Q: The target, an NAD(P)H-binding protein or one domain of it, has this sequence: MIVVTGASGKLGHHVINELLKKVPAGQIVAAVRSPEKTADLAALGVQVRQADYTKPETLASAFSGAEKVLLISSNELGQRESNIRQ

The starting binder, a nanobody numbered sequentially along its chain, is: QVQLVESGGGLVQAGGSLRLSCAASGSISNIFYMGWYRQAPGKERELVAAILKNGTILYADSVKGRFTISRDNAKNTVYLQMNSLKPEDTAVYYCNFFATPRGRSPSDAQNYWGKGTPVTVSS

The two are predicted to dock like this:
């Protein structure tokens, strides 16, 4: 199972769509701050879990069952940085 | 097991500086992030700063421009340089690593917490 952090942005959607070419949707977890705002990711058939750095316990829950983790930067506190360049 | 050891706290006058450090002892392999949280009496714990594995840095708005997070990955150590300290920065500061034990998968990742180091900023 692959966990993708910071998955709610444009880059995150691109990464998930590329993964779906290679792995079943049930093996992909989109870890996002606000799962309620990512119905489009859920519609792709991937799991959606909360990952909020202000609530560090959510990260342990988001990583449950993970074999690999892809980190996509999210600037929740006013900083922005791209983690993946494709 | 894994233990986090904090240092650098203390009493300082407003406008002063402190440098916190926190080192992990024990066998960890995959550190997904390192961070600093703080808790003042009667308040909820809040994120101060974090540095992710990929180098992304997050700051709380209340400390941006005054605090600088940095790390030494070879020593599994995170630092917090705190400048221009204010009385409202008074709190117990906790370091936090989100990491896996050596030889374990990401599913075994967990939060490790230090015991906290008190910081008091007097006016």
């Amino acid at each position: 199972m692959i966990v993708v952090t910071g998955a709610s942005g444009k880059l995150g959607h691109h990464v998930i769509n590329e993964l779906l070419k290679k792995v079943p949707a049930g093996q992909i977890v989109a870890a996002v701050r606000s799962p309620e705002k990512t119905a489009d990711l859920a519609a792709l058939g991937v799991q959606v879990r909360q990952a909020d750095y202000t609530k560090p316990e959510t990260l342990a829950s988001a990583f449950s069952g993970a074999e690999k983790v892809l980190l996509i930067s999210s600037n929740e506190l006013g900083q922005r940085e791209s983690n993946i360049r494709q | 097991q894994v233990q986090l050891v904090e240092s650098g706290g203390g009493l300082v006058q407003a406008g002063g500086s402190l440098r916190l450090s926190c080192a992990a002892s024990g066998s960890i392999s995959n550190i997904f992030y390192m961070g600093w949280y703080r808790q003042a009496p009667g308040k909820e714990r809040e994120l101060v700063a974090a540095i992710l594995k990929n180098g992304t840095i997050l700051y709380a708005d209340s400390v941006k421009g005054r605090f600088t997070i940095s790390r030494d990955n070879a020593k599994n150590t995170v630092y917090l340089q705190m400048n221009s300290l204010k009385p409202e920065d008074t709190a117990v500061y906790y370091c936090n690593f989100f990491a896996t034990p050596r030889g374990r998968s990401p599913s075994d990742a967990q939060n490790y917490w230090g015991k906290g180091t008190p910081v008091t900023v007097s006016s």

Where do they meet?

A: On a largely hydrophobic patch formed by the target's loop residue Y53, helix residues P56, L59, A60 and F63, and strand residues V69 and L71. All three nanobody CDR loops contribute, along with some framework. Every structure and outcome here comes from prediction, and none is measured.

Q: What does F32→L + Y33→L + I57→V + N111→D do to the nanobody?

A: In CDR1, F32 rests on target F63 and V69, and Y33 on target Y53 and L59. I57 has no steady contact, while N111 hydrogen-bonds to the target's P56 backbone. The variant is computed to be unfavorable, with no reliable pose. Losing two aromatic rings may underfill the patch, though four mutations share the blame.

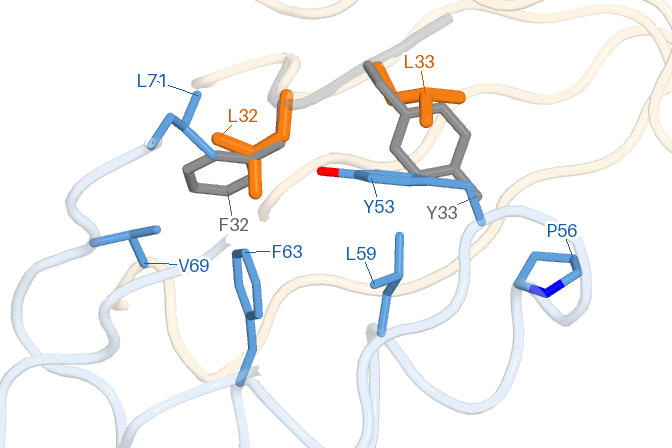
Y33→L and F32→L are overlaid on the earlier pose near target Y53, L59, F63 and V69, with old side chains gray, new ones orange and target residues blue. In every panel, a dashed line is a polar contact in that particular model; only those that persist from model to model count as bonds in the text.

Q: And Y33→R + S107→H?

A: Y33 covers target Y53 and L59, and S107 in CDR3 lies against target G65 and A66, sharing a backbone hydrogen bond with A66. This pair is computed to be unfavorable, and its placement is uncertain. Arginine may bury a charge, or histidine may crowd the target loop.

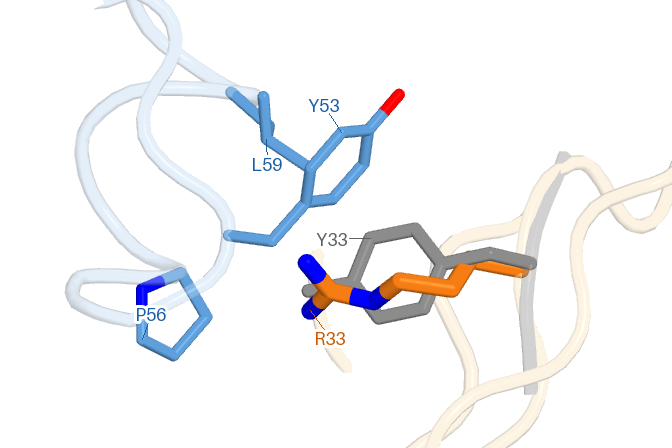
Y33→R is overlaid on the earlier pose beside target Y53, P56 and L59.

Q: What about F32→E + L52→Y + N54→Q + N96→T?

A: F32 contacts target F63 and V69, and L52 in CDR2 meets target Y53. N54 grazes target L71 and S73, and N96 grazes target P56. The computed result is unfavorable, without a dependable pose. A carboxylate facing hydrophobic side chains is one plausible cause.

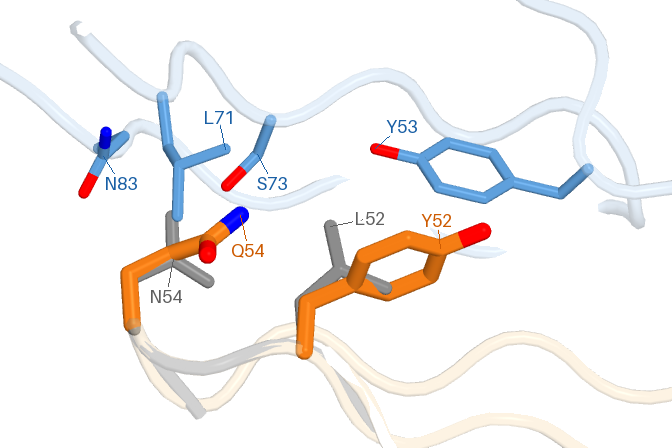
L52→Y and N54→Q are overlaid on the earlier pose near target Y53, L71 and S73.

Q: How does S107→G fare alone?

A: The serine sits against target G65 and A66. Its replacement is computed to be favorable, giving a new working design. Glycine gives up that packing but keeps the backbone hydrogen bond to A66. Its flexibility and lack of a side chain may ease the close approach of the two backbones.

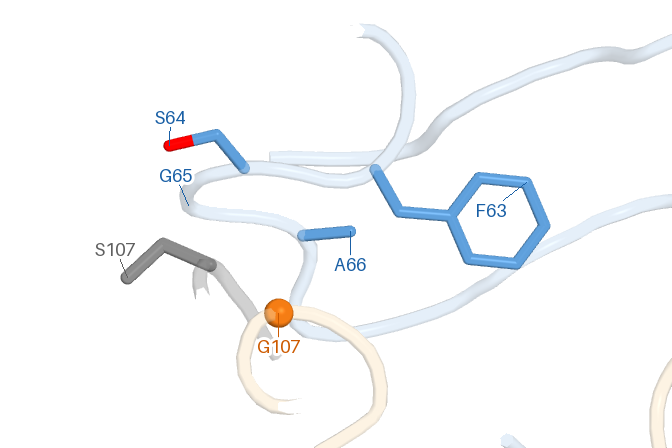
S107→G is shown beside target S64, G65 and A66.

Q: What follows from F32→I + G107→S?

A: F32 leans on target F63 and V69, and G107 bonds to the target's A66 backbone. Together the mutations are computed to be strongly unfavorable, leaving no trustworthy pose. This variant is simply the starting nanobody with I32, so the lost pose points to isoleucine, which may not reach across the patch as the ring does.

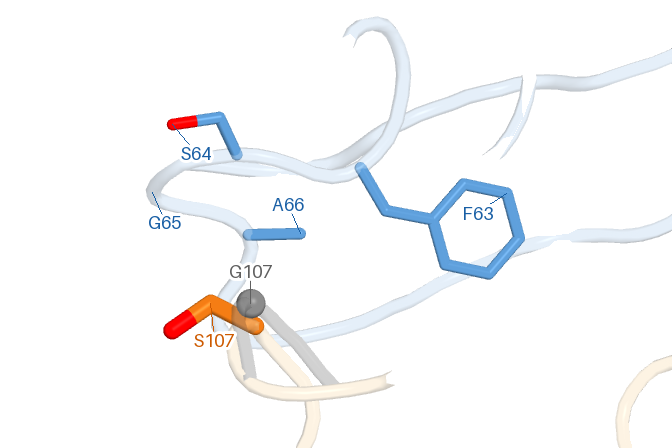
G107→S is overlaid on the earlier pose near target G65 and A66.

Q: And Y33→R + L58→E + N96→G + P106→F?

A: Y33 and L58 both touch target Y53, N96 brushes target P56, and P106 meets target E67 and V69. The set is computed to be highly unfavorable, and no clear binding mode emerges. Two new charges beside a target aromatic ring could be costly, as could the bulk at 106.

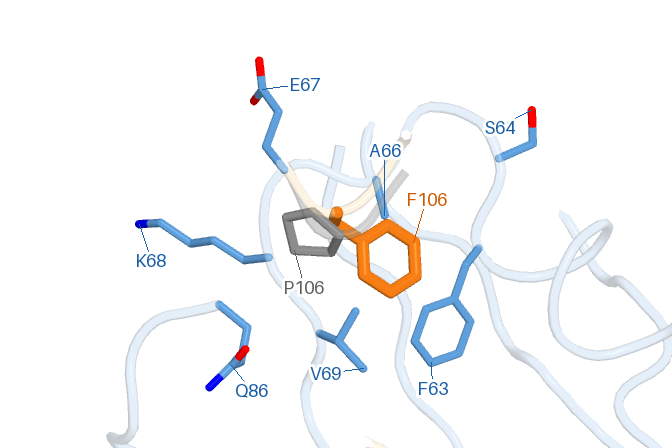
P106→F is overlaid on the earlier pose near target A66, E67, K68 and V69.

Q: What happens with Y33→M + F98→Y?

A: Y33 lies on target Y53 and L59, and F98 in CDR3 on target L59, A60 and F63. The outcome is computed to be unfavorable. The nanobody shifts: M33 now meets target P56 and L59, Y98 meets target E57 and A60, and CDR2 takes over target F63 from F32. The added hydroxyl may suit the hydrophobic helix face poorly, but methionine could also drive the shift.

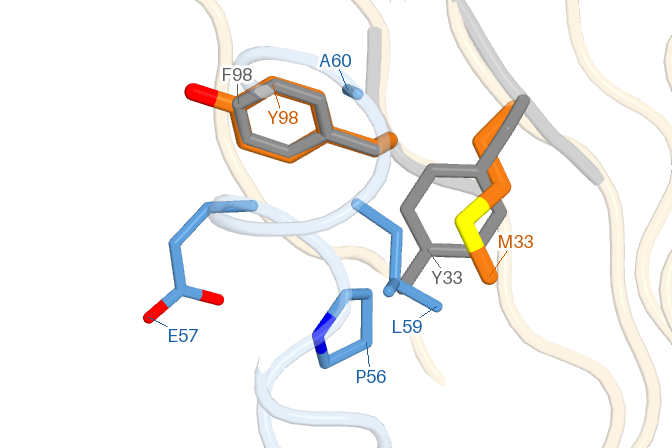
F98→Y and Y33→M are shown near target P56, E57, L59 and A60, with the old binder laid onto the new pose.

Q: How about L52→E + F98→W?

A: L52 touches target Y53, and F98 fits against target L59, A60 and F63. The pair is computed to be very unfavorable, with no settled pose. Tryptophan may be too large there, though glutamate's share is unknown.

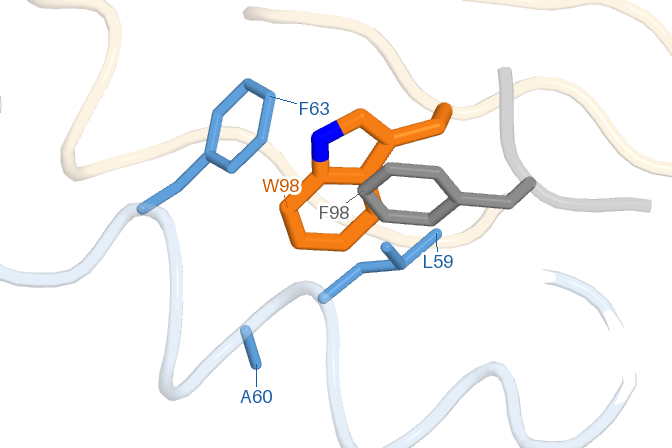
F98→W is shown with target L59, A60 and F63.

Q: What does L52→D + K53→L do?

A: L52 rests on target Y53, while K53 contacts target L71 and Q86 and hydrogen-bonds to the latter. This variant is computed to be strongly favorable and becomes the working design. D52 contacts target L71 and hydrogen-bonds to target S73, whereas L53 only skims target L71 and Q86. Binder L58 moves from target Y53 to L77, adding a backbone hydrogen bond. A short polar side chain may help seat CDR2 on the strand, but neither mutation is isolated.

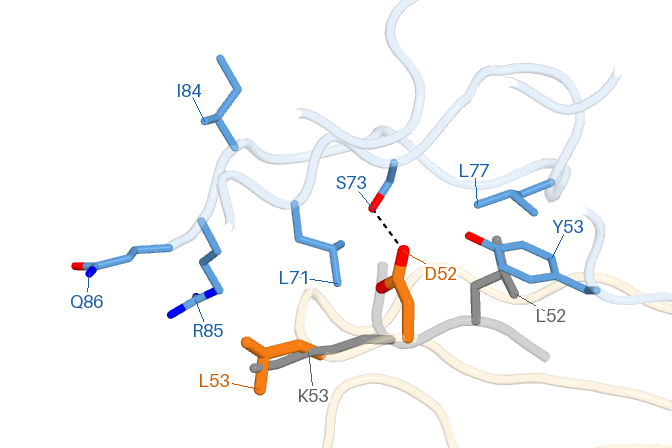
L52→D and K53→L are shown among target Y53, L71, S73 and Q86.

Q: And L58→I + N111→M?

A: L58 packs against target L77 and bonds to its backbone, and N111 bonds to the target's P56 backbone. The computed effect is strongly unfavorable. I58 turns to target Y53, M111 lies on target P56 and L59, and both hydrogen bonds disappear. Methionine cannot replace the amide's bond, which may account for part of the loss.

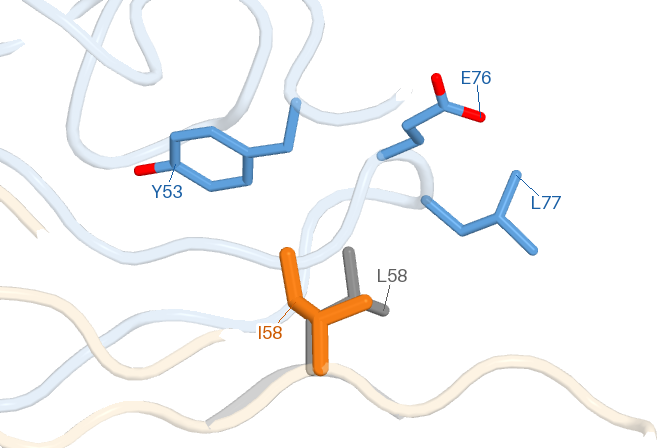
L58→I is shown near target Y53, E76 and L77.

Q: What about L58→Y alone?

A: It replaces the same leucine that holds target L77. The mutation is computed to be neutral, so the working design stays. Y58 merely brushes target E76, which suggests that the L77 contacts are dispensable.

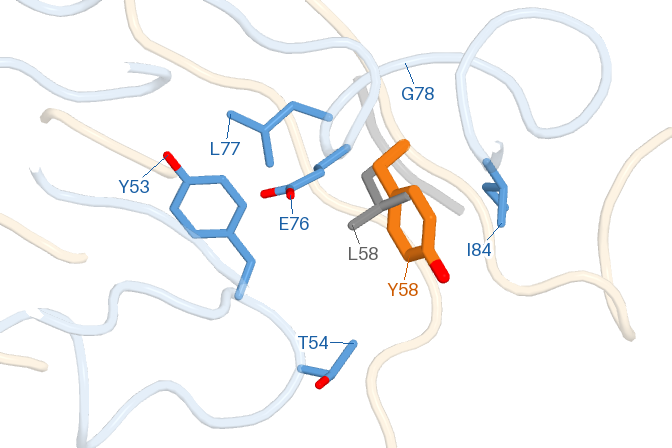
L58→Y is shown near target Y53, E76 and L77.

Q: How does T56→V + P106→V fare?

A: T56 in CDR2 hydrogen-bonds to target S73 and touches target L77, and P106 meets target E67 and V69. Little changes: the pair is computed to be neutral and is not kept. V56 contacts target S73 and R80, and V106 spreads over target A66 through V69. The wider packing may offset the lost hydrogen bonds of binder positions 56 and 58.

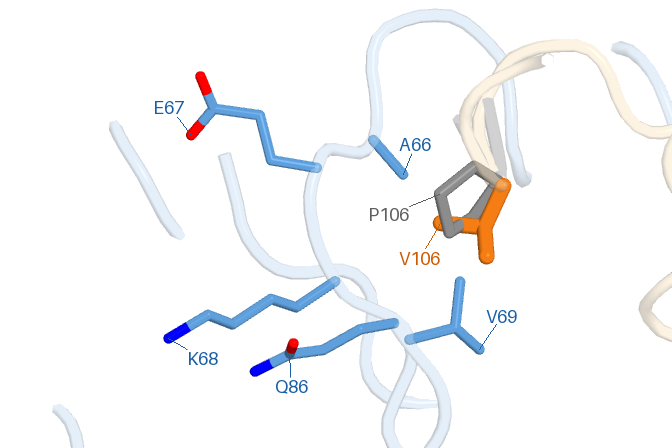
P106→V is shown against target A66, E67, K68 and V69.

Q: And L53→T + F98→W?

A: L53 lightly touches target L71 and Q86, while F98 sits on target L59, A60 and F63. This combination is computed to be highly unfavorable and cannot be placed reliably. Both variants with W98 lose their pose, hinting at limited room, although each carries another mutation.

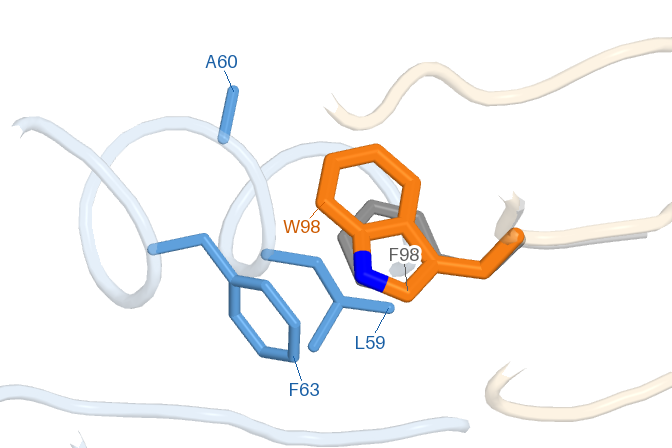
F98→W is shown beside target L59, A60 and F63.

Q: What comes of Y33→E + N54→T + Y59→S + F98→L?

A: Y33 now hydrogen-bonds to target Y53 and covers target L59 and L71. N54 bonds to the target's L71 backbone and S73, Y59 has no steady partner, and F98 lies on the target helix. The variant is computed to be strongly unfavorable. L98 keeps the helix contacts, but E33 and the binder's T54 pack without those hydrogen bonds, and D52 loses its bond to target S73. Dismantling this polar network probably contributes.

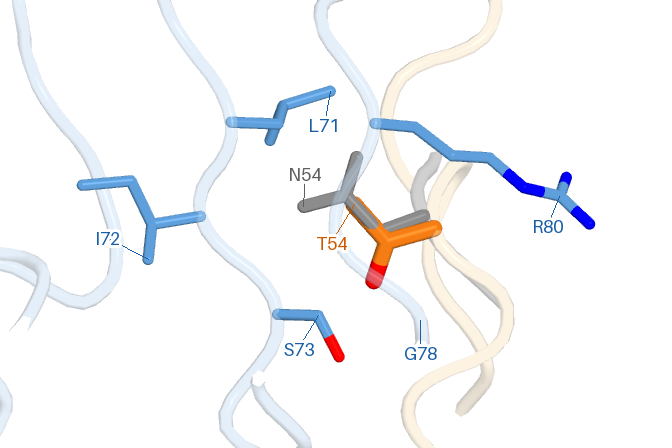
N54→T is shown near target L71, I72 and S73, with the old binder laid onto the new pose.

Q: What about G55→S + T56→V + Y59→F + P106→V?

A: G55 grazes target R80, T56 bonds to target S73, Y59 has no steady contact, and P106 meets target E67 and V69. The four are computed to be favorable and are carried into the working design. V56 lies along target S73, S74 and N75, and V106 reaches target A66, K68, V69, R85 and Q86. Binder L53 settles on target L71, and L58 returns to target Y53. The valines alone were neutral, so S55, F59 or both matter. They hardly touch the target and may act through loop shape.

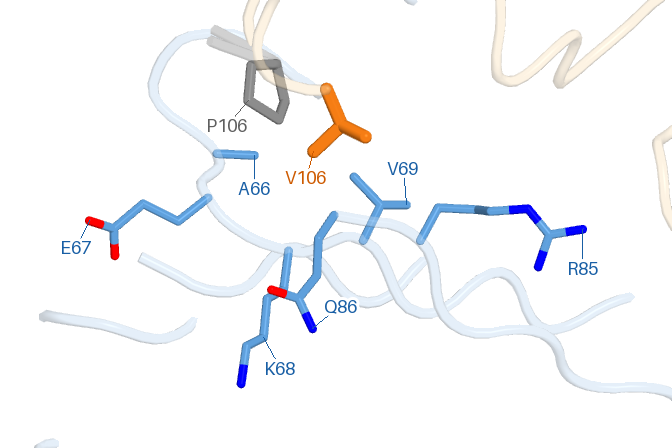
P106→V is shown among target A66, K68, V69, R85 and Q86.

Q: And N30→T + F32→I + F59→L + G107→S?

A: N30 touches target R85, and F32 spans target F63, V69, L71 and R85. F59 skims target E76, and G107 bonds to the target's A66 backbone. The computed outcome is very unfavorable. T30 and the binder's L59 have no steady contact, I32 retains only target F63, and S107 packs without the backbone bond. Binder N54 also loses its bond to target L71. This fits a need for the ring at 32 and glycine at 107, without separating them.

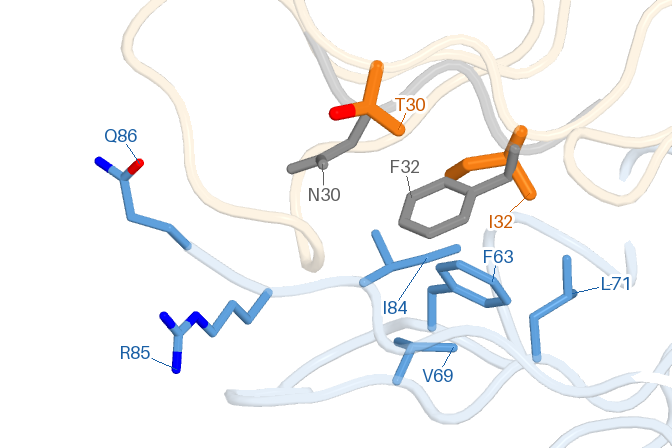
F32→I and N30→T are shown near target F63, V69, L71 and R85.

Q: What does Y33→L + S105→T do?

A: Y33 covers target Y53, L59 and L71, while S105 just reaches target A66. These mutations are computed to be unfavorable. T105 remains peripheral, but L33 no longer reaches target L71. Binder D52 loses its bond to target S73, although framework R45 forms a salt bridge with target E57. The shorter reach of leucine is the likelier cause.

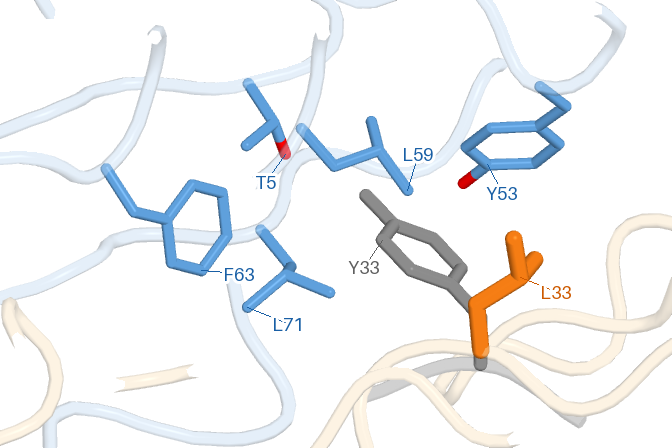
Y33→L is shown near target Y53, L59 and L71.

Q: And Y33→R + D52→L + L53→R + G107→S?

A: Y33 covers target Y53, L59 and L71, D52 bonds to target S73, L53 meets target L71 and N83, and G107 bonds to target A66. The variant is computed to be strongly unfavorable, with no credible pose. It puts two positive charges near hydrophobic target L71 and undoes earlier mutations, so several causes are possible.

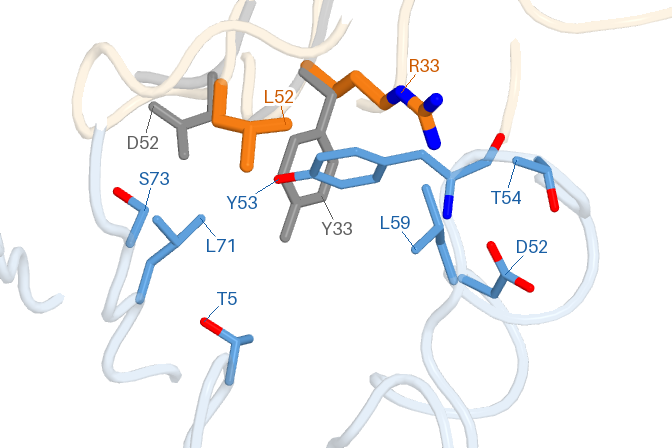
Y33→R and D52→L are overlaid on the earlier pose near target Y53, L59, L71 and S73.

Q: Which design comes out best overall?

A: The one carrying L52→D + K53→L + G55→S + T56→V + Y59→F + P106→V + S107→G. It is computed to be far more favorable than the start, with a confidently predicted interface. Its sequence is: QVQLVESGGGLVQAGGSLRLSCAASGSISNIFYMGWYRQAPGKERELVAAIDLNSVILFADSVKGRFTISRDNAKNTVYLQMNSLKPEDTAVYYCNFFATPRGRSVGDAQNYWGKGTPVTVSS

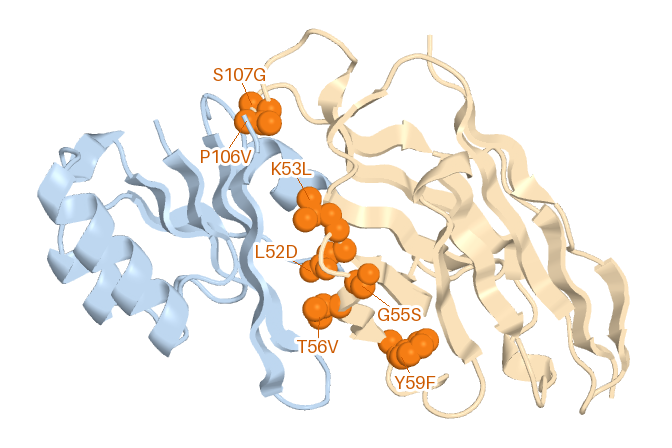
The final complex is shown with the target pale blue, the binder pale orange and side chains that differ from the start as orange spheres.

Q: What does this target want from a binder?

A: The predictions favor binder F32, Y33 and F98 as an aromatic cover for target Y53, L59, F63, V69 and L71. Around target P56, the preferred design retains binder Y37, N111 and W113, the first two bonding to target backbone. In CDR2, the predictions favor short polar D52 and N54 bonding to target S73, with hydrophobic L53 and V56 alongside. In CDR3, they favor glycine at 107 for the backbone bond to target A66, and accept valine at 106. Position 58 tolerates tyrosine.

They disfavor charged or nonaromatic side chains at 32 and 33, replacing the phenylalanine at 98, and giving up the hydrogen bonds at 52, 54 and 111. Most of those cautions rest on combined mutations, so they are less certain than the computed preference for glycine over serine at 107.